# Fitting a Nanobody to a Histidine Loop on an Alistipes Protein

A histidine on a loop marked the binding site, a surface built mostly of loops and including several glycines and phenylalanines. The target was an alkyl hydroperoxide reductase subunit C/thiol specific antioxidant domain-containing protein from Alistipes, and the binder was a 115-residue nanobody. All structures here were modelled, so every effect on binding is a prediction rather than a measurement.

Target sequence: MRARKELQRLSQIEICIPADLEVYCEGRSVDTLTDGHIGAIKQIIYYDSTGCSSCQINRLAMTESLFMQDSTGRFTPILLFAPGKDQYGNVVKSLKEQAFPFPVFIDKTNAFVRNNDPILADTRFQSFLLDRNNRIVLIGNPLNGDAMWNLFESTLENMLAHDGEYVLENRRP

Starting nanobody: QLQLVESGGGLVQAGGSMRLSCAASRNIVLNPMGWHRQAPGKQRELVAKIYYGKTDYADSVKGRFTISRDNTKNTVYLQMNSLKVEDTAVYYCAATDGFGGEDYWGQGTQVTVSS

This is the structural model for those sequences.
């Protein structure tokens, strides 16, 4: 990975979270006005239109551990689906049938990719942890193995202790 | 700005039931929500809280009170059963914001349990 040049560029990006997303929780549609009520720290997992939306919806139970990381509302997992037109109806039907107890967001208009840096179209850069200013602190899906989970946990703990910002301290080899 | 308005309080006999409602001015699906109460001459105390479907209760109300939320109506409820005189208090709805700011509070609703 040509990490330094990309990391430097990515650290300058401010992610725009669309304000008009459909929200489902407990099998029911809720109001779409969640802007300004999202926690200062955000973990985005974006499921773009090229993926298997039904496969991802069937594995939503795996995401529950993210919602248990913070009881204060300062950290918000954002599970953001952008199903293809032919999959939207099946996604909504599955969300209603499962009654998944946590919020799931649907980007019906592809606003997330449209309103952000083109790098987000690359599936390798579609999961990331954001600080209070919506800047990327950590790239990767915390659910993709113990090493990534441990890094996510320690990063989140740092940010919770520093008002939603990641603070570099003395390194520990 | 999040505004919270409580309703449903009033007078009830001991052993009775009452349901309090808290209407929020906007979507609360991402907010920790709670009910607090303050009896005359006492400190405000947490009664129940709910965050994503996880609930927690004060020991004094466990098994008698149930907190719930309807995210499609931006409303939080407190179902109070087997009411006791010591449950008499002003009940307040509260929400936490996501930036570490102060909690949002309603104006309170009086619950009076008569023997």
């Amino acid at each position: 990975m040509r990490a330094r040049k990309e990391l430097q560029r990515l650290s300058q990006i401010e992610i725009c979270i669309p304000a008009d997303l459909e929200v489902y929780c407990e099998g029911r549609s809720v109001d779409t006005l969640t802007d300004g009520h999202i926690g200062a720290i955000k973990q985005i997992i974006y499921y773009d239109s090229t993926g298997c939306s039904s496969c991802q919806i069937n594995r939503l139970a795996m995401t529950e551990s993210l919602f248990m990381q913070d009881s204060t509302g300062r950290f918000t997992p954002i599970l953001l689906f952008a199903p293809g037109k032919d999959q939207y109806g099946n996604v909504v039907k599955s969300l209603k049938e499962q009654a998944f107890p946590f919020p799931v967001f649907i980007d019906k208009t592809n606003a997330f990719v449209r309103n952000n840096d083109p790098i987000l179209a690359d599936t390798r850069f579609q999961s990331f942890l954001l600080d209070r200013n919506n800047r990327i602190v950590l790239i990767g899906n915390p659910l993709n193995g113990d090493a990534m989970w441990n890094l996510f946990e320690s990063t989140l703990e740092n940010m919770l202790a520093h008002d939603g910002e990641y603070v570099l301290e003395n390194r520990r080899p | 700005q999040l505004q919270l308005v409580e309703s449903g309080g009033g007078l009830v006999q001991a052993g009775g039931s009452m349901r309090l409602s808290c209407a929020a001015s906007r979507n609360i699906v991402l907010n920790p929500m709670g009910w607090h109460r303050q009896a005359p001459g006492k400190q405000r105390e947490l009664v129940a809280k709910i965050y994503y479907g996880k609930t927690d209760y004060a020991d004094s109300v466990k098994g008698r009170f149930t907190i719930s939320r309807d995210n499609t109506k931006n409303t939080v409820y407190l179902q109070m059963n087997s009411l006791k005189v010591e449950d008499t208090a002003v009940y307040y709805c509260a929400a936490t914001d996501g930036f570490g700011g102060e909690d949002y509070w309603g104006q309170g609703t009086q619950v009076t349990v008569s023997s």

Residues are numbered sequentially along each chain, without an antibody numbering scheme. At the start, the nanobody's CDR1 lay against that histidine, target H37. CDR2 reached target F67, D70 and F102, and CDR3 met target A40. Each candidate carried one substitution in the working design, meaning the best nanobody so far.

## 1. P32L

When P32L was introduced into the starting nanobody, predicted binding improved greatly. Like the proline, the leucine in CDR1 rested against target T72 and G73.

The contacts shifted elsewhere. Binder F99 gained a backbone hydrogen bond with target G39 and packing against I41 and R74. Binder L30 left target I38 and P103, and binder G98 lost its bond to target A40. Proline restricts the backbone, so replacing it may have let the loops settle differently while keeping a nonpolar contact. This candidate became the working design.

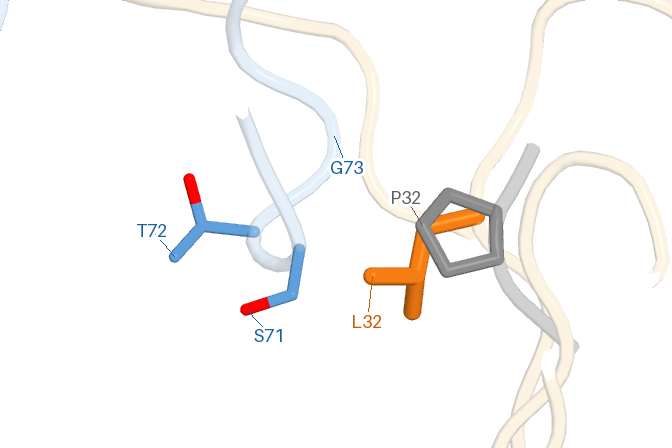
P32L beside target S71, T72 and G73, with the old side chain gray, the new one orange and target residues blue. Only one of the repeated predictions is pictured each time, with dashes for its possible hydrogen bonds; only those that persist from model to model count as bonds in the text.

## 2. D97S

Under D97S, predicted affinity went down sharply. The CDR3 aspartate had only grazed target H37, and the serine variant could not be placed with confidence. So faint a contact did not explain the loss, and D97 stayed.

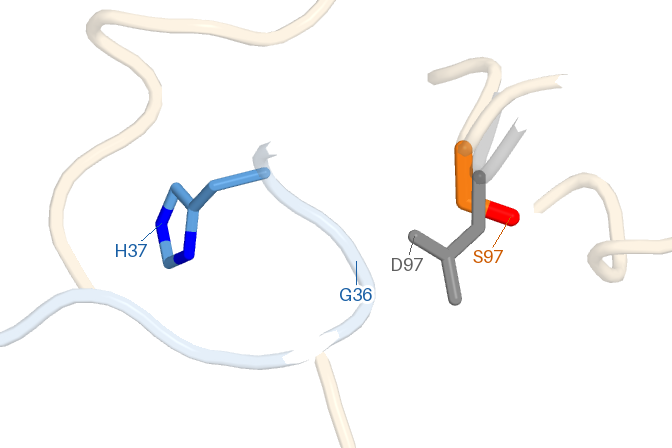
D97S near target G36 and H37.

## 3. L30Q

The L30Q variant's modelled affinity appeared far lower than the working design's. The CDR1 leucine had nestled against target H37, T76 and F105, whereas the variant had no reliable binding position. Glutamine's polar amide was probably a poor match for this partly aromatic patch. The leucine was kept.

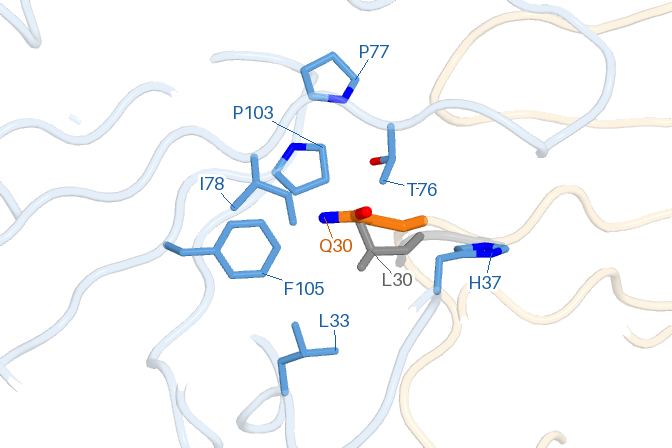
L30Q laid onto the earlier design's pose, among target L33, H37, T76, P103 and F105.

## 4. G98Y

Computed affinity after G98Y stood far below that of the working design. The CDR3 glycine had skimmed target H37, G39, A40, G73 and R74. A phenol ring may not have fitted so close to these loops, although the variant's placement was too uncertain to confirm a clash. The glycine remained.

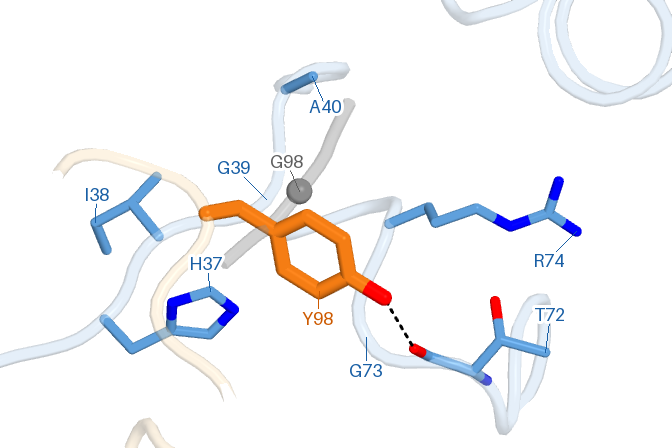
G98Y with target H37, G39, A40, G73 and R74.

## 5. L32Q

When L32Q was introduced, predicted binding declined steeply. The leucine had leaned on target T72 and G73, and no dependable complex emerged with glutamine. Glutamine also lifts proline's backbone restriction, so leucine's earlier advantage probably involved its nonpolar character or shape as well. L32 was retained.

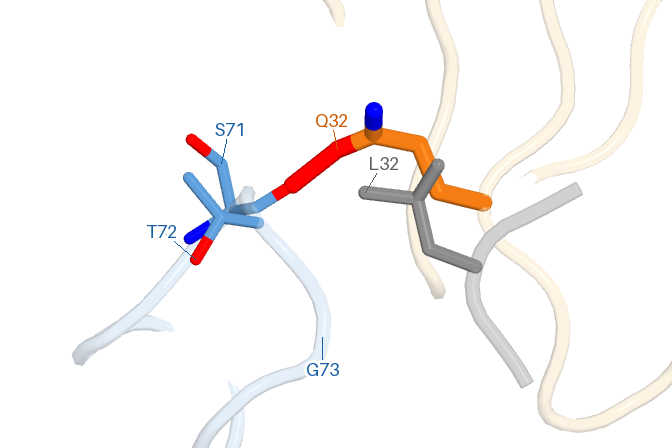
L32Q beside target S71, T72 and G73.

## 6. G100T

Under G100T, predicted affinity went up. This CDR3 position stayed peripheral, with glycine brushing target R132 and threonine brushing target R74.

Over in CDR1, binder N27 gained packing against target V30 and hydrogen bonds to target H37. Binder V29, L30 and Y51 lost contact with target P103, F105 and S71, respectively. Threonine is less flexible than glycine and may have steadied CDR3 in a way that reseated the nanobody, but its own contact did not explain the gain. The working design now carried P32L/G100T.

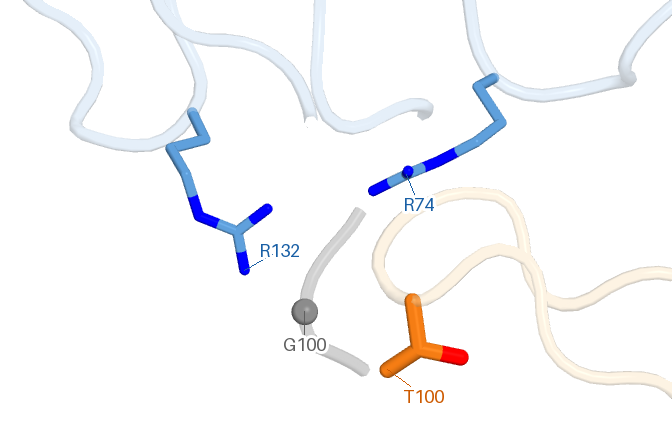
G100T near target R74 and R132.

## 7. N27D

Compared with the new working design, the N27D variant seemed far lower in predicted affinity. The CDR1 asparagine had packed against target V30 and H37, with hydrogen bonds to H37 and the backbone of D31. The variant found no convincing placement.

Aspartate has nearly the same shape, but it is charged and its side chain cannot donate a hydrogen bond. Either difference could have upset this network. N27 stayed.

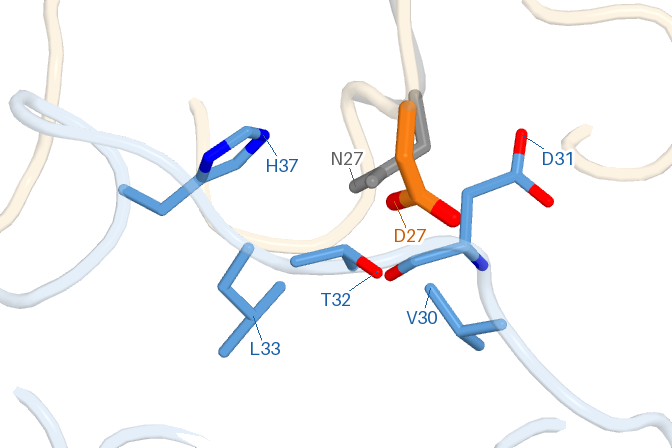
N27D laid onto the earlier design's pose, with target V30, D31 and H37.

## 8. G53R

Modelled affinity after G53R stood roughly level with that of the working design. The CDR2 glycine had lain just within reach of target M68 and F102, while arginine packed against target P101 and F102. The cost of ordering a long, flexible side chain may have cancelled the added contact. The substitution was not carried forward.

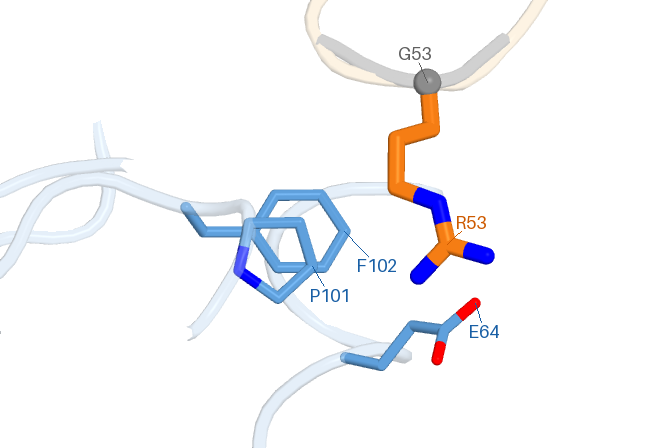
G53R with target E64, P101 and F102.

## 9. N27Y

When N27Y entered the working design, predicted binding declined greatly. The model could not settle on a position for this candidate. Tyrosine can donate a hydrogen bond, but its hydroxyl sits at the far end of a large ring, probably out of place for asparagine's bonds to target D31 and H37. The candidate was dropped.

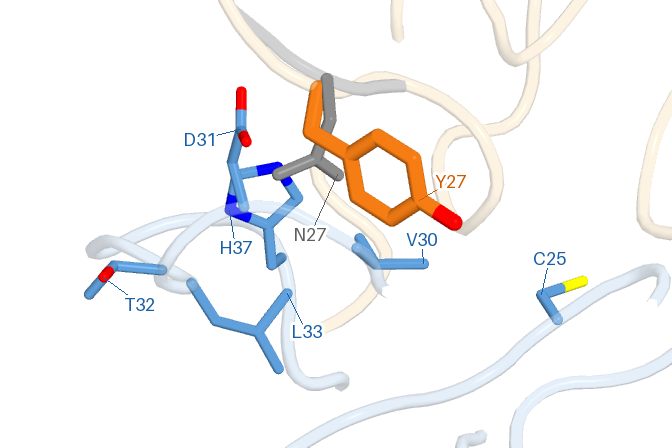
N27Y laid onto the earlier design's pose, with target C25, V30, D31 and H37.

## 10. D97H

Under D97H, computed affinity fell a long way. In the current working design the aspartate made only glancing contact with target G36, and the histidine variant's placement was unreliable. The contacts again left the loss unexplained, and D97 was kept.

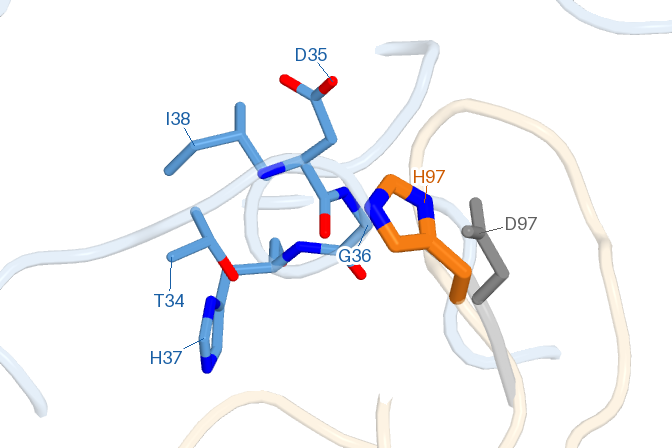
D97H laid onto the earlier design's pose, near target D35, G36 and H37.

## 11. G98R

The G98R variant's predicted affinity appeared much lower than the working design's. By this stage the glycine formed backbone-to-backbone hydrogen bonds with target G36 and A40. Arginine, like tyrosine, gave no trustworthy complex. The shared result for such different residues suggested that this close approach left little room for a large side chain. G98 stayed.

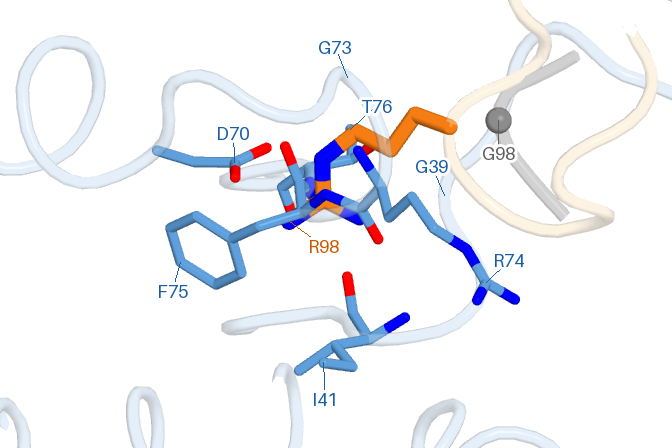
G98R with target G39, I41, D70, G73 and R74.

## 12. F99I

Predicted affinity after F99I stood below that of the working design. The CDR3 phenylalanine had lain against target A40 and R132, with its backbone hydrogen-bonded to target R74. Isoleucine made only faint contacts, including those with A40 and R132.

CDR1 also shifted. Binder N27 lost packing against target V30 and H37 and a hydrogen bond to H37, while the loop gained contacts with target L33, I38 and P103. Hydrophobicity alone apparently could not replace the ring's reach and flat face, and F99 was retained.

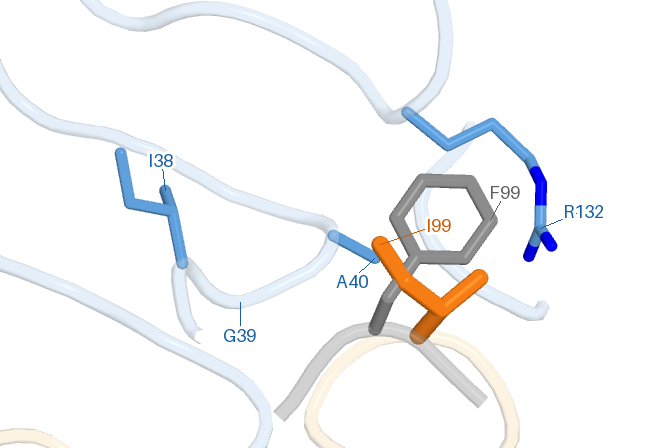
F99I among target I38, G39, A40 and R132.

## 13. N27R

When N27R was introduced, modelled binding declined sharply. No secure placement replaced the asparagine's fit against target V30, D31 and H37. With acidic, aromatic and basic replacements all faring badly, the position seemed to need a short, neutral amide. The working design was unchanged.

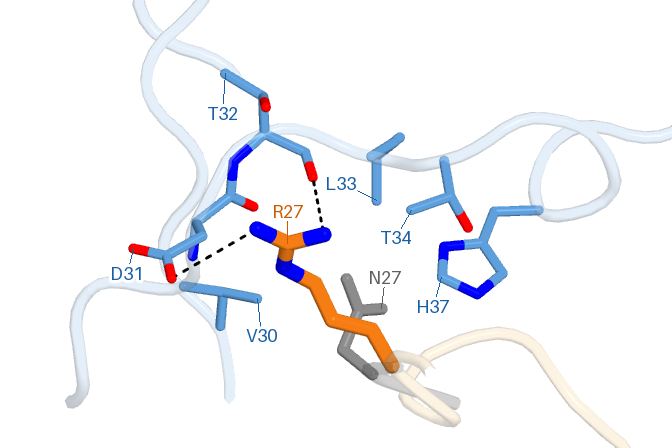
N27R with target V30, D31, T34 and H37.

## 14. D97I

Under D97I, predicted affinity dropped steeply. The variant could not be positioned reliably, though the aspartate had scarcely met target G36. Small polar, aromatic and aliphatic replacements had now all lost heavily. One untested explanation is that D97 helped shape CDR3 from within the nanobody. It stayed in place.

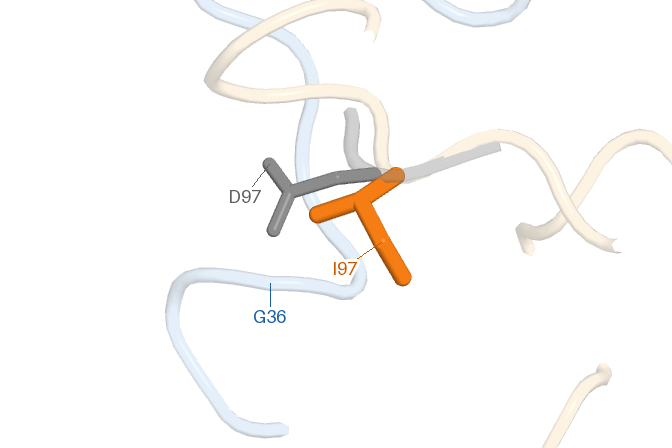
D97I near target G36.

## 15. Y51R

The Y51R variant's computed affinity seemed about the same as the working design's. The CDR2 tyrosine had packed against and hydrogen-bonded to target D70, where arginine formed a salt bridge. Both touched target G73 and bonded to the backbone of target F75.

Binder K54 gained a hydrogen bond to the backbone of target M68, while binder N31 lost one to target G36. Arginine apparently did a similar job by different chemistry, and the tyrosine was kept.

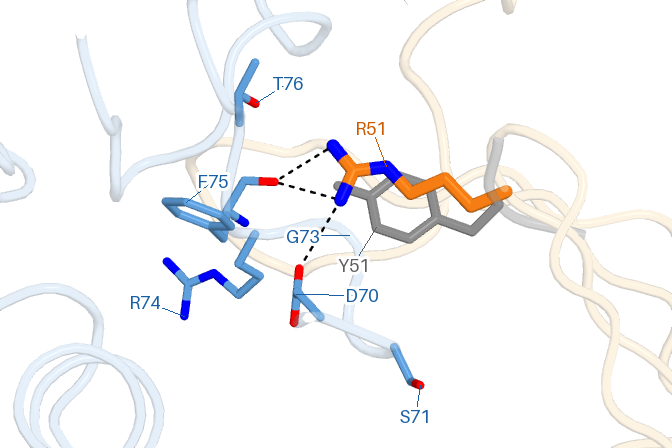
Y51R with target D70, G73 and F75.

## 16. F99E

Expected affinity after F99E stood below that of the working design. Glutamate kept the backbone hydrogen bond to target R74 but lost the packing against target A40 and R132, and it formed no salt bridge with either arginine.

Binder N27 lost a hydrogen bond to target H37, and binder N31 and G98 lost theirs to target G36. New contacts from binder V29, L30 and G98 evidently did not compensate. As with isoleucine, losing the ring was a plausible cause, and the candidate was set aside.

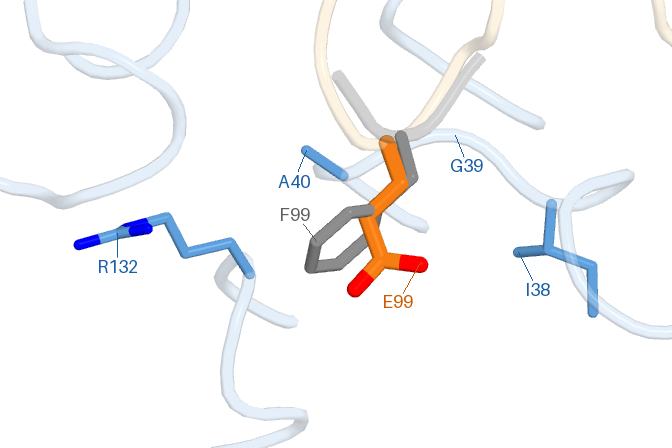
F99E among target I38, G39, A40 and R132.

## The resulting design

The best candidate overall was P32L/G100T, which was predicted to bind far better than the start and had a confidently modelled interface.

Final nanobody: QLQLVESGGGLVQAGGSMRLSCAASRNIVLNLMGWHRQAPGKQRELVAKIYYGKTDYADSVKGRFTISRDNTKNTVYLQMNSLKVEDTAVYYCAATDGFTGEDYWGQGTQVTVSS

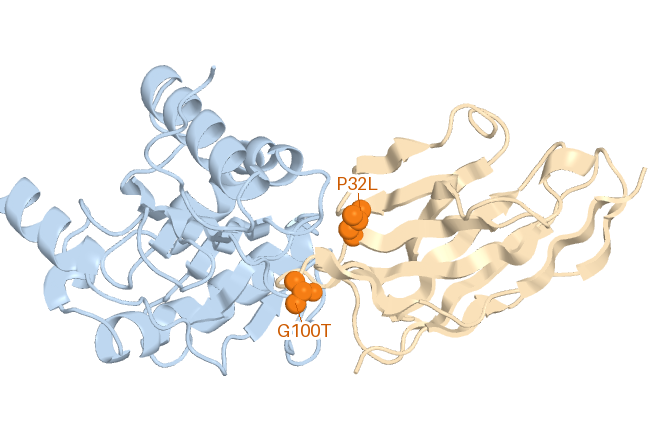
The whole final complex, with the target pale blue, the binder pale orange and the P32L/G100T side chains as orange spheres.

## What this target wants from a binder

In the binder's CDR1, the predictions favored asparagine at 27, where it could bond to target H37 and the D31 backbone. They also favored leucine at 30, against target L33, H37 and P103, and at 32, against target T72 and G73.

In CDR3, they favored glycine at 98 for a close backbone approach, an aromatic ring at 99 against target A40 and R132, and threonine over glycine at 100. Aspartate was strongly preferred at 97 despite its minimal contact. CDR2 was more tolerant where tested: tyrosine or arginine at 51 could engage target D70, and arginine at 53 brought no clear benefit.

The predictions argued against charge or bulk at binder position 27, glutamine at 30 or 32, proline at 32, large side chains at 98, and giving up either D97 or the ring of F99.